# Shaping a minibinder for a bacterial carrier domain

How do you grip a small, acidic protein whose surface mixes oily side chains with charged ones? Covering nonpolar groups is generally favorable, but covering a charge strips away its water, a cost that a polar partner has to repay. That is the problem posed by our target, a bacterial carrier domain-containing protein.

Target sequence: MDYLTNNLGVEIADIDDETPLFSSGLLDSFTMVDVIMFIEQEGGIKLNPTEVNLDNLDSVSKILRFVESRDG

The starting binder is a helical design of 80 residues: NPVAGIAPLIAFLVDLVRRLQRIKGEPGAERRRERVLDQLADFMEDMSPEEQRAVFRAFERVSPSFVRLLEERVAERAAQ

The predicted pose of the binder on its target:
């Protein structure tokens, strides 16, 4: 959990954990691939195709909540 | 609609493939393409045949060469 925050923290100076990341255009689709790979690598999980959506991934809080629900 | 659950993923991946086409020939473009291919093949292992067909159909109009690469990657992983 802290890793996601720390890795995003360098670029989070202007955003909070509720800021839309991808729907707003703040981060691009290549960054989403990196985030997915990081989640799978560090979380020890594999995202199903139906889980790759903005409801799960479009903010720091959504990402953290999603990872915790899968691991937890 | 039997593929409605992956429609957001398909839309995202079509945009991603279009972006890969725009950066073709730039430094790092091939590495990014390989990462996208690996991730997509990984997702397709969990898709039904109908869902896989929807993905291939969406990509045919955007990048037929990418469809070929994806088919090869999926076949390689199945042979492992």
């Amino acid at each position: 959990m802290d890793y996601l925050t720390n890795n995003l923290g360098v670029e989070i100076a202007d955003i909070d954990d509720e800021t839309p990341l991808f729907s707003s255009g703040l981060l691009d689709s290549f960054t989403m691939v990196d985030v997915i790979m990081f989640i799978e690598q560090e979380g020890g999980i594999k995202l199903n195709p139906t889980e790759v959506n903005l409801d799960n991934l479009d903010s720091v809080s959504k990402i953290l909540r999603f990872v915790e629900s899968r691991d937890g | 609609n039997p593929v409605a659950g992956i429609a957001p993923l398909i839309a995202f991946l079509v945009d991603l493939v279009r972006r890969l086409q725009r950066i073709k020939g730039e430094p790092g473009a091939e590495r990014r393409r390989e990462r996208v291919l690996d991730q997509l093949a990984d997702f397709m292992e969990d898709m039904s045949p109908e869902e896989q067909r929807a993905v291939f159909r969406a990509f045919e109009r955007v990048s037929p060469s990418f469809v070929r690469l994806l088919e090869e990657r999926v076949a390689e992983r199945a042979a492992q």

All structures and binding effects here are computed, so read them as predictions rather than measurements. Each mutant is built from and compared with the current lead, the best design so far.

## The binder's first and second helices

Q: What does R32K+R35W do in helix 2? The starting design has no reliable placement on the target, so neither arginine has an assignable partner.

A: It is predicted to bind more weakly. One swap keeps a positive charge and the other trades one for a bulky ring, but with placement still uncertain, contacts cannot explain the result.

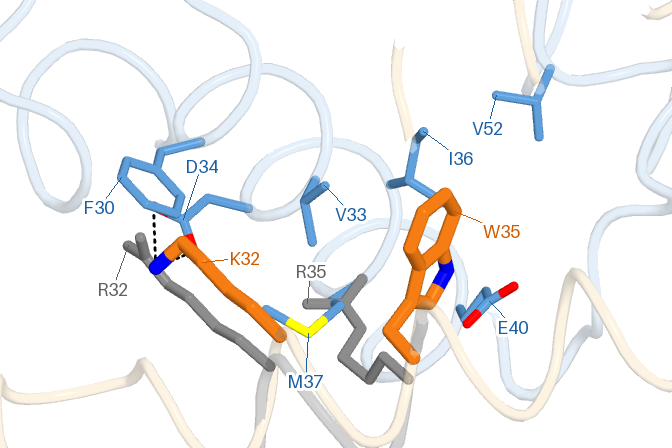
R32K+R35W in superimposed models, with old side chains gray, new ones orange and target residues, including Phe30, Asp34 and Met37, blue. These views use one predicted model apiece and draw its polar contacts as dashes; the text follows the consensus of the predictions, so the two can differ.

Q: How does L9Q+L16V fare, making one helix 1 leucine polar and another smaller?

A: This pair is expected to reduce affinity, and no dependable binding mode appears. Lost nonpolar surface is a possible cause.

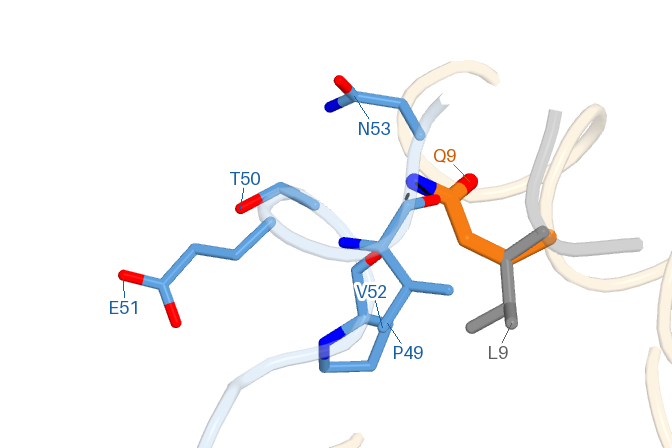
L9Q beside target Pro49, Val52 and Asn53.

Q: What about D15E+L16F, a longer acid and an aromatic ring side by side on helix 1?

A: It underperforms in silico. The binder's position remains unresolved, leaving no structural explanation.

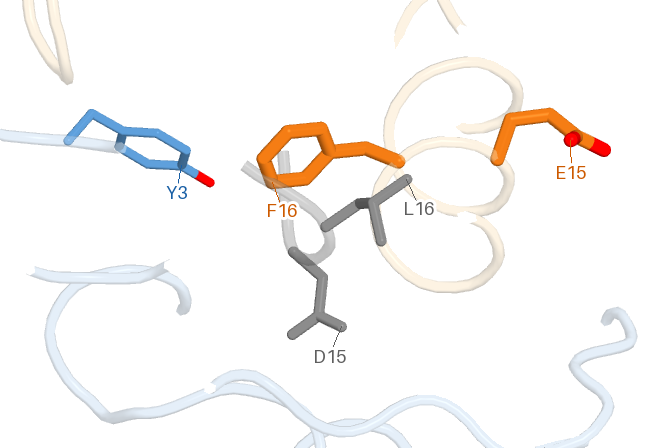
D15E+L16F in superimposed models, with target Tyr3.

Q: I23T+R32M adds a hydroxyl to helix 1 and removes a charge from helix 2. What follows?

A: The swaps are predicted to impair binding. Again, there are no trustworthy contacts to interpret.

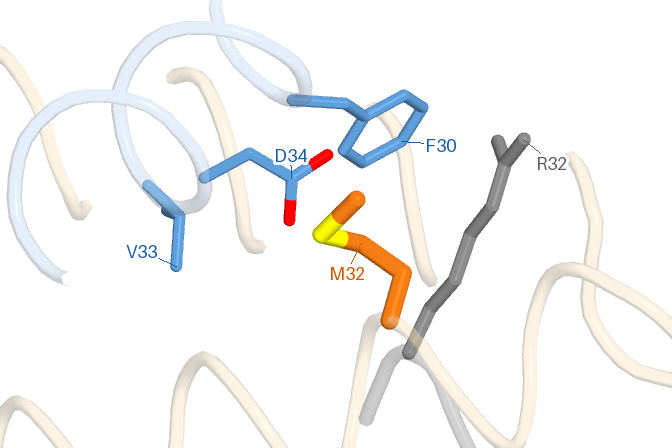
R32M near target Phe30, Val33 and Asp34.

Q: What happens with L20M+F43Q, which puts a flexible chain on helix 1 and replaces a helix 2 ring with an amide?

A: Weaker binding is predicted, still without a settled placement. Giving up a large hydrophobic group may matter, though the two swaps cannot be separated.

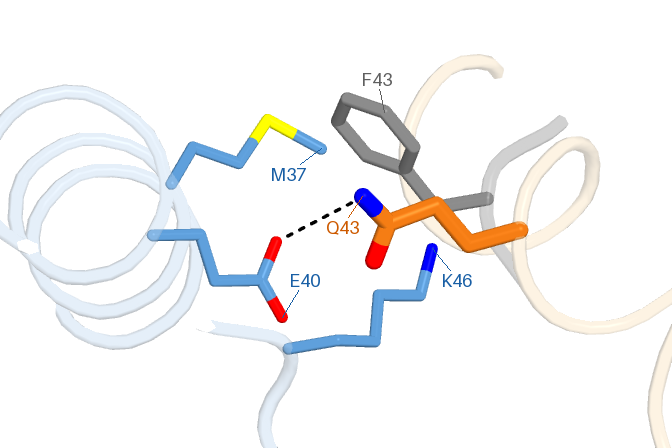
F43Q in superimposed models, with target Met37, Glu40 and Lys46.

Q: How does helix 1 respond to F12R+L16F, which replaces one ring with a charge and adds another ring a turn away?

A: Predicted binding is about unchanged, so the starting design stays the current lead. Binder Arg12 forms a salt bridge with target Glu42, while binder Phe16 rests against target Asp34, Val35 and Phe38. Plausible contacts alone evidently do not guarantee a gain.

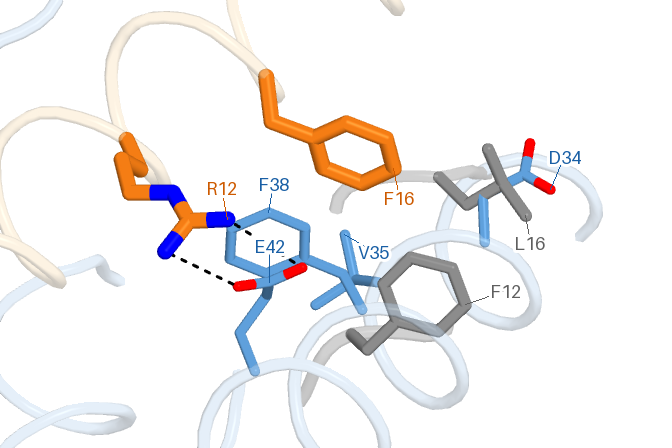
F12R+L16F in superimposed models, with target Asp34, Val35, Phe38 and Glu42.

Q: R19N+G28D removes a positive charge from helix 1 and adds a negative one to the following loop. Does that matter?

A: The pair is predicted to be harmless but no help, and is not kept. With the docking uncertain, this says little about the target's charge preferences.

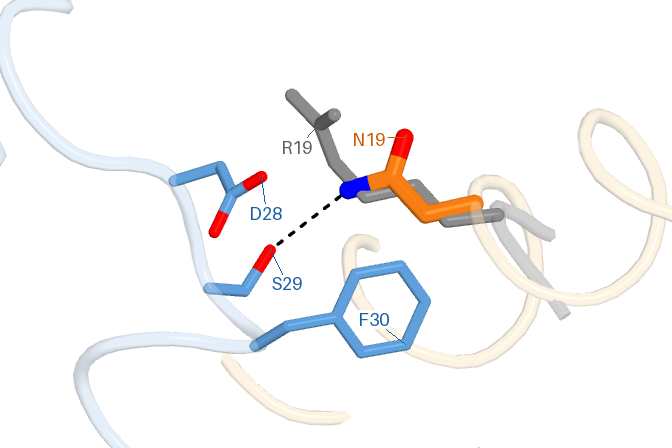
R19N near target Asp28, Ser29 and Phe30.

Q: What comes of Q39M+E45D, which makes a helix 2 amide nonpolar and shortens an acid farther along?

A: Affinity is expected to fall. No credible arrangement of the two proteins emerges to show why.

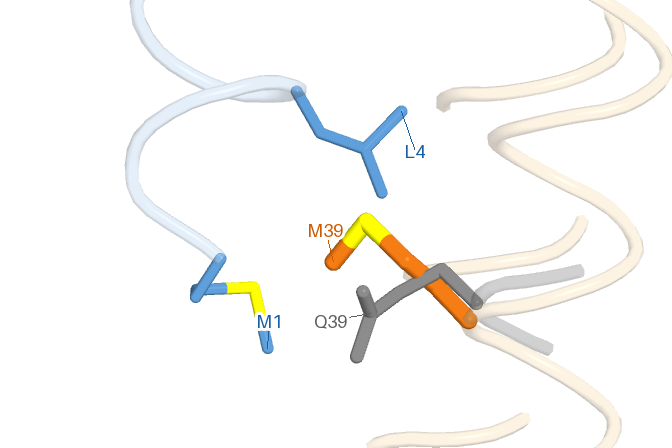
Q39M in superimposed models, with target Met1 and Leu4.

Q: And L9I+F12L, which reshapes two helix 1 side chains while keeping both oily?

A: This mutant underperforms the starting design in silico. Its placement is also unreliable, so the cause stays open.

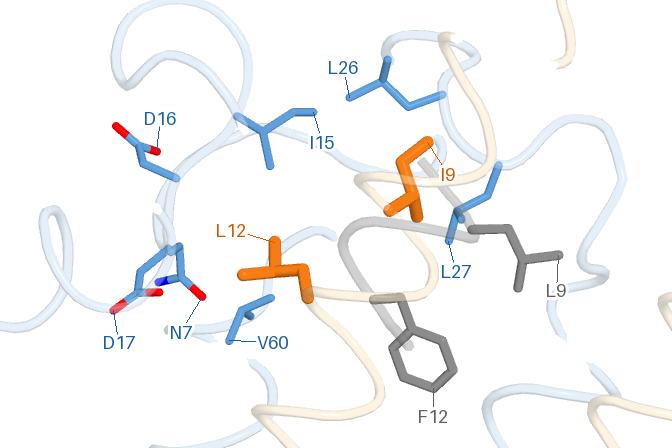
L9I+F12L in superimposed models, with target residues including Ile15, Leu26 and Leu27.

Q: R35K+L40T exchanges one helix 2 base for another and makes a leucine smaller and more polar. What is the effect?

A: It is predicted to improve binding and becomes the current lead. The binder now has a defined position, with its Lys35 forming a salt bridge to target Asp34 and lying against target Met37. Lysine suits such a spot, offering a charged tip on a hydrocarbon stem. Binder Thr40 has no consistent target partner but might alter how the helices sit together, so the credit belongs to the pair.

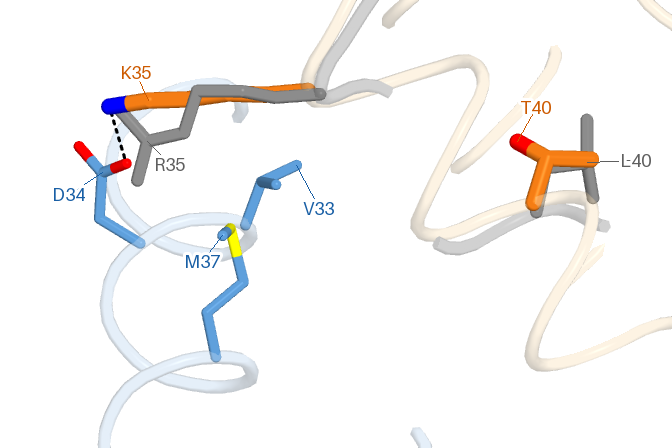
R35K+L40T with target Val33, Asp34 and Met37.

## Around the target's Ser29, Phe30 and Met32

Q: On helix 1 of the current lead, Phe12 touches target Ser29, Met32 and Val52, while Leu16 touches target Ser29, Phe30 and Val33. What does F12M+L16R do?

A: It is expected to reduce affinity sharply, and the defined placement disappears. A likely reason is that arginine brings a charge onto a largely nonpolar patch, although the methionine may contribute.

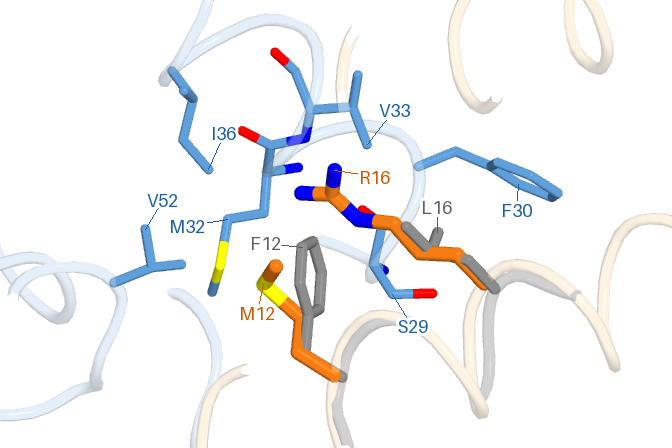
F12M+L16R in superimposed models, with target residues including Phe30, Met32 and Val33.

Q: L16H+E45D changes that same leucine along with helix 2's Glu45, which makes a salt bridge to target Lys46. How does it compare?

A: The mutant is predicted to bind far more weakly and no longer docks convincingly. Polar histidine may be a poor match for target Phe30 and Val33, and the shorter aspartate may struggle to reach the lysine.

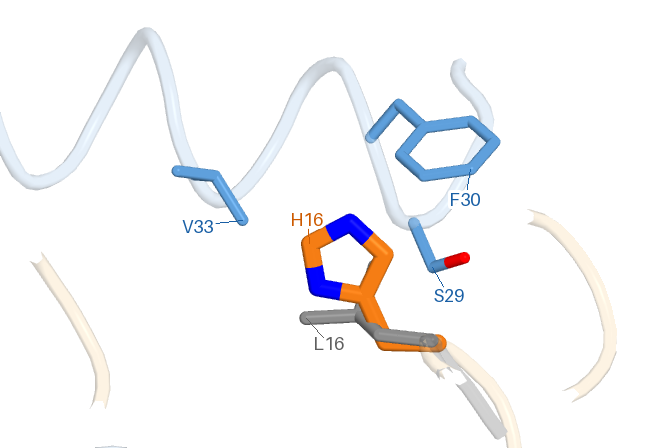
L16H in superimposed models, with target Ser29, Phe30 and Val33.

Q: F12I+F59L replaces two binder rings: Phe12, against target Ser29, Met32 and Val52, and helix 3's Phe59, which has no regular target contact. What results?

A: Tighter binding is predicted, and both swaps join the current lead. Binder Ile12 contacts target Met32, while Leu59 stays off the interface. Since position 12 touches less than before, contacts alone do not explain the gain. A compact side chain may fit better there, or the helix 3 swap may adjust the binder's own packing.

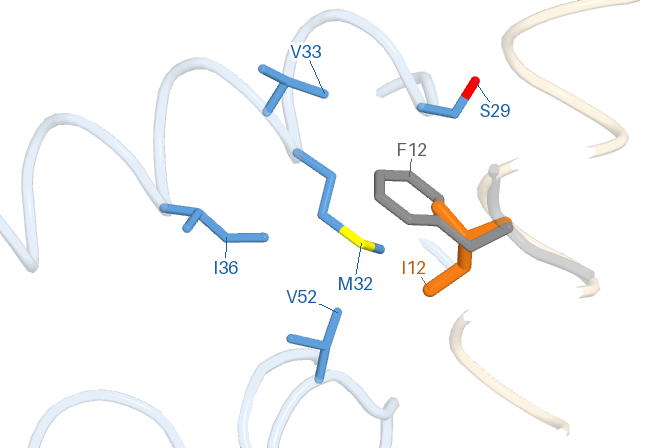
F12I with target residues including Ser29, Met32 and Val52.

## From the target's Phe30 across to Glu40 and the Pro49 region

Q: Binder Leu20 on helix 1 leans on target Phe30, and binder Met47, in the loop after helix 2, meets target Pro49. What does L20A+M47I change?

A: It is predicted to be harmful and is set aside. Neither new residue keeps a stable hold on the target, and the binder sits differently. Alanine and isoleucine probably lack the reach of the side chains they replace.

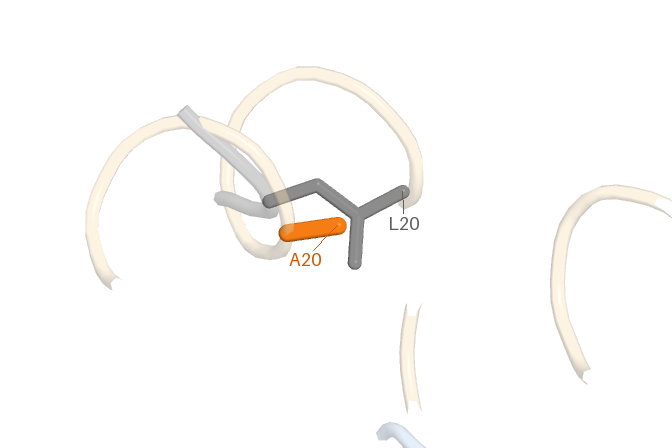
L20A in superimposed models, with no target residue near enough to draw.

Q: On helix 2, Gln39 touches target Val33, and Phe43 touches target Ile36 and Val52. How does Q39K+F43L fare?

A: It outperforms the current lead in silico and takes its place. Binder Lys39 keeps the Val33 contact and adds a salt bridge to target Glu40, while binder Leu43 still meets Val52. The added charge pair is an appealing explanation, but the smaller leucine could also help the helix settle.

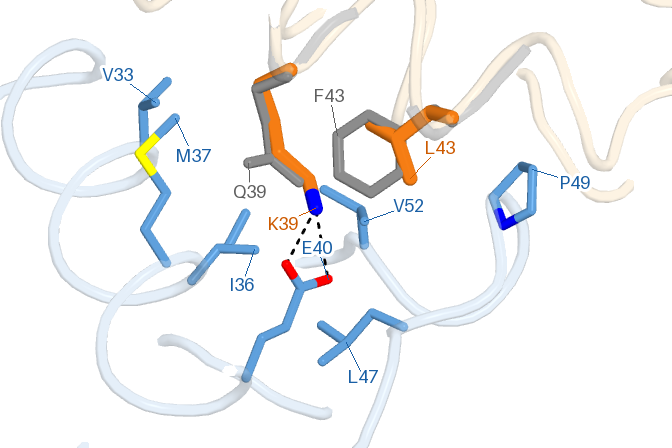
Q39K+F43L with target residues including Val33, Ile36, Glu40 and Val52.

Q: N1S+K39M alters the binder's first residue, which has no lasting target contact, and the lysine that meets target Val33 and Glu40. What happens?

A: The pair is predicted to impair binding severely, and the binder's position becomes uncertain. Methionine cannot form the salt bridge, but neither could glutamine, which allowed a defined interface. Position 39 may therefore need a polar tip beside Glu40, although an effect of the serine cannot be excluded.

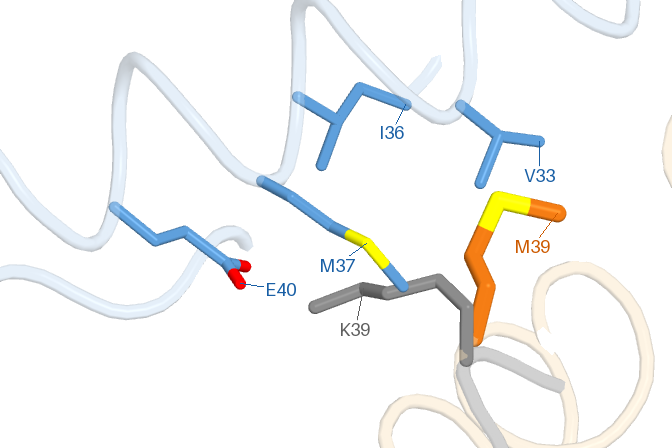
K39M in superimposed models, with target Val33, Ile36, Met37 and Glu40.

Q: Binder Leu16 lies against target Ser29, Phe30 and Val33, and binder Leu43 against target Val52. What does L16I+L43S bring?

A: A large drop in affinity is expected, so the current lead stands. The binder shifts: its Ile16 now meets target Glu11 and Ile12, its Ser43 has no steady partner, and its Val36 loses target Phe30. Serine probably removes a hydrophobic support, and isoleucine, branched nearer the backbone, may not fit where leucine does.

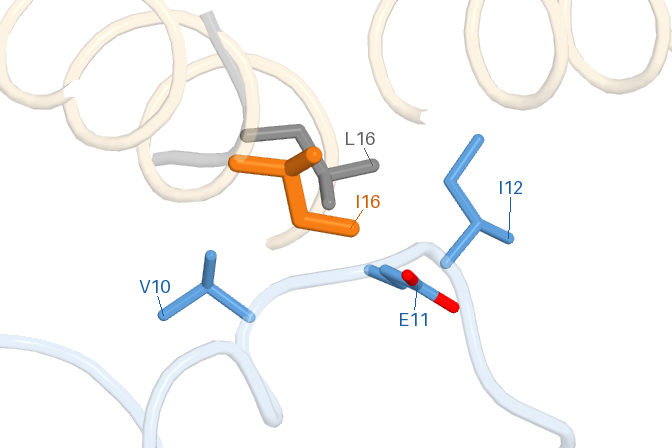
L16I in superimposed models, with target Val10, Glu11 and Ile12.

## The interface as a whole

The best design carries F12I+R35K+Q39K+L40T+F43L+F59L and is predicted to bind far more tightly than the start, with a confidently modelled interface.

Its sequence: NPVAGIAPLIAILVDLVRRLQRIKGEPGAERRREKVLDKTADLMEDMSPEEQRAVFRALERVSPSFVRLLEERVAERAAQ

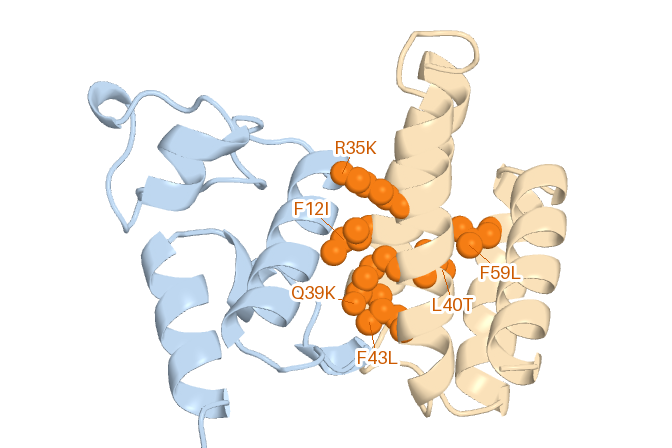
The whole complex, with the target pale blue, the binder pale orange and side chains that differ from the start as orange spheres.

The predictions favor a hydrophobic center built mainly from aliphatic side chains. Binder Leu16, Leu20, Ile23 and Val36 gather around target Phe30, joined by Arg19 and Arg32. Binder Ile12 spans target Met32 and Val52 in this complex, while binder Ile6, Leu9, Leu43 and Met47 cover the patch formed by Pro49 and Val52.

Around that center, they favor matched polar partners. Lysines at binder positions 35 and 39 pair with target Asp34 and Glu40. Binder Asp42, Glu45 and Asp46 engage target Lys46, though Asp42 also sits near the like charge of Glu40. Binder Asp15 and Arg19 hydrogen bond to target Ser29.

Because every mutant carries two swaps, advice on single positions remains an inference. The models favor keeping leucine at 16, isoleucine at 12, lysines at 35 and 39, and a nonpolar residue at 43. They argue against charged or polar groups at 16, methionine at 39, polar side chains at 43, and shortening the reach of positions 20 and 47.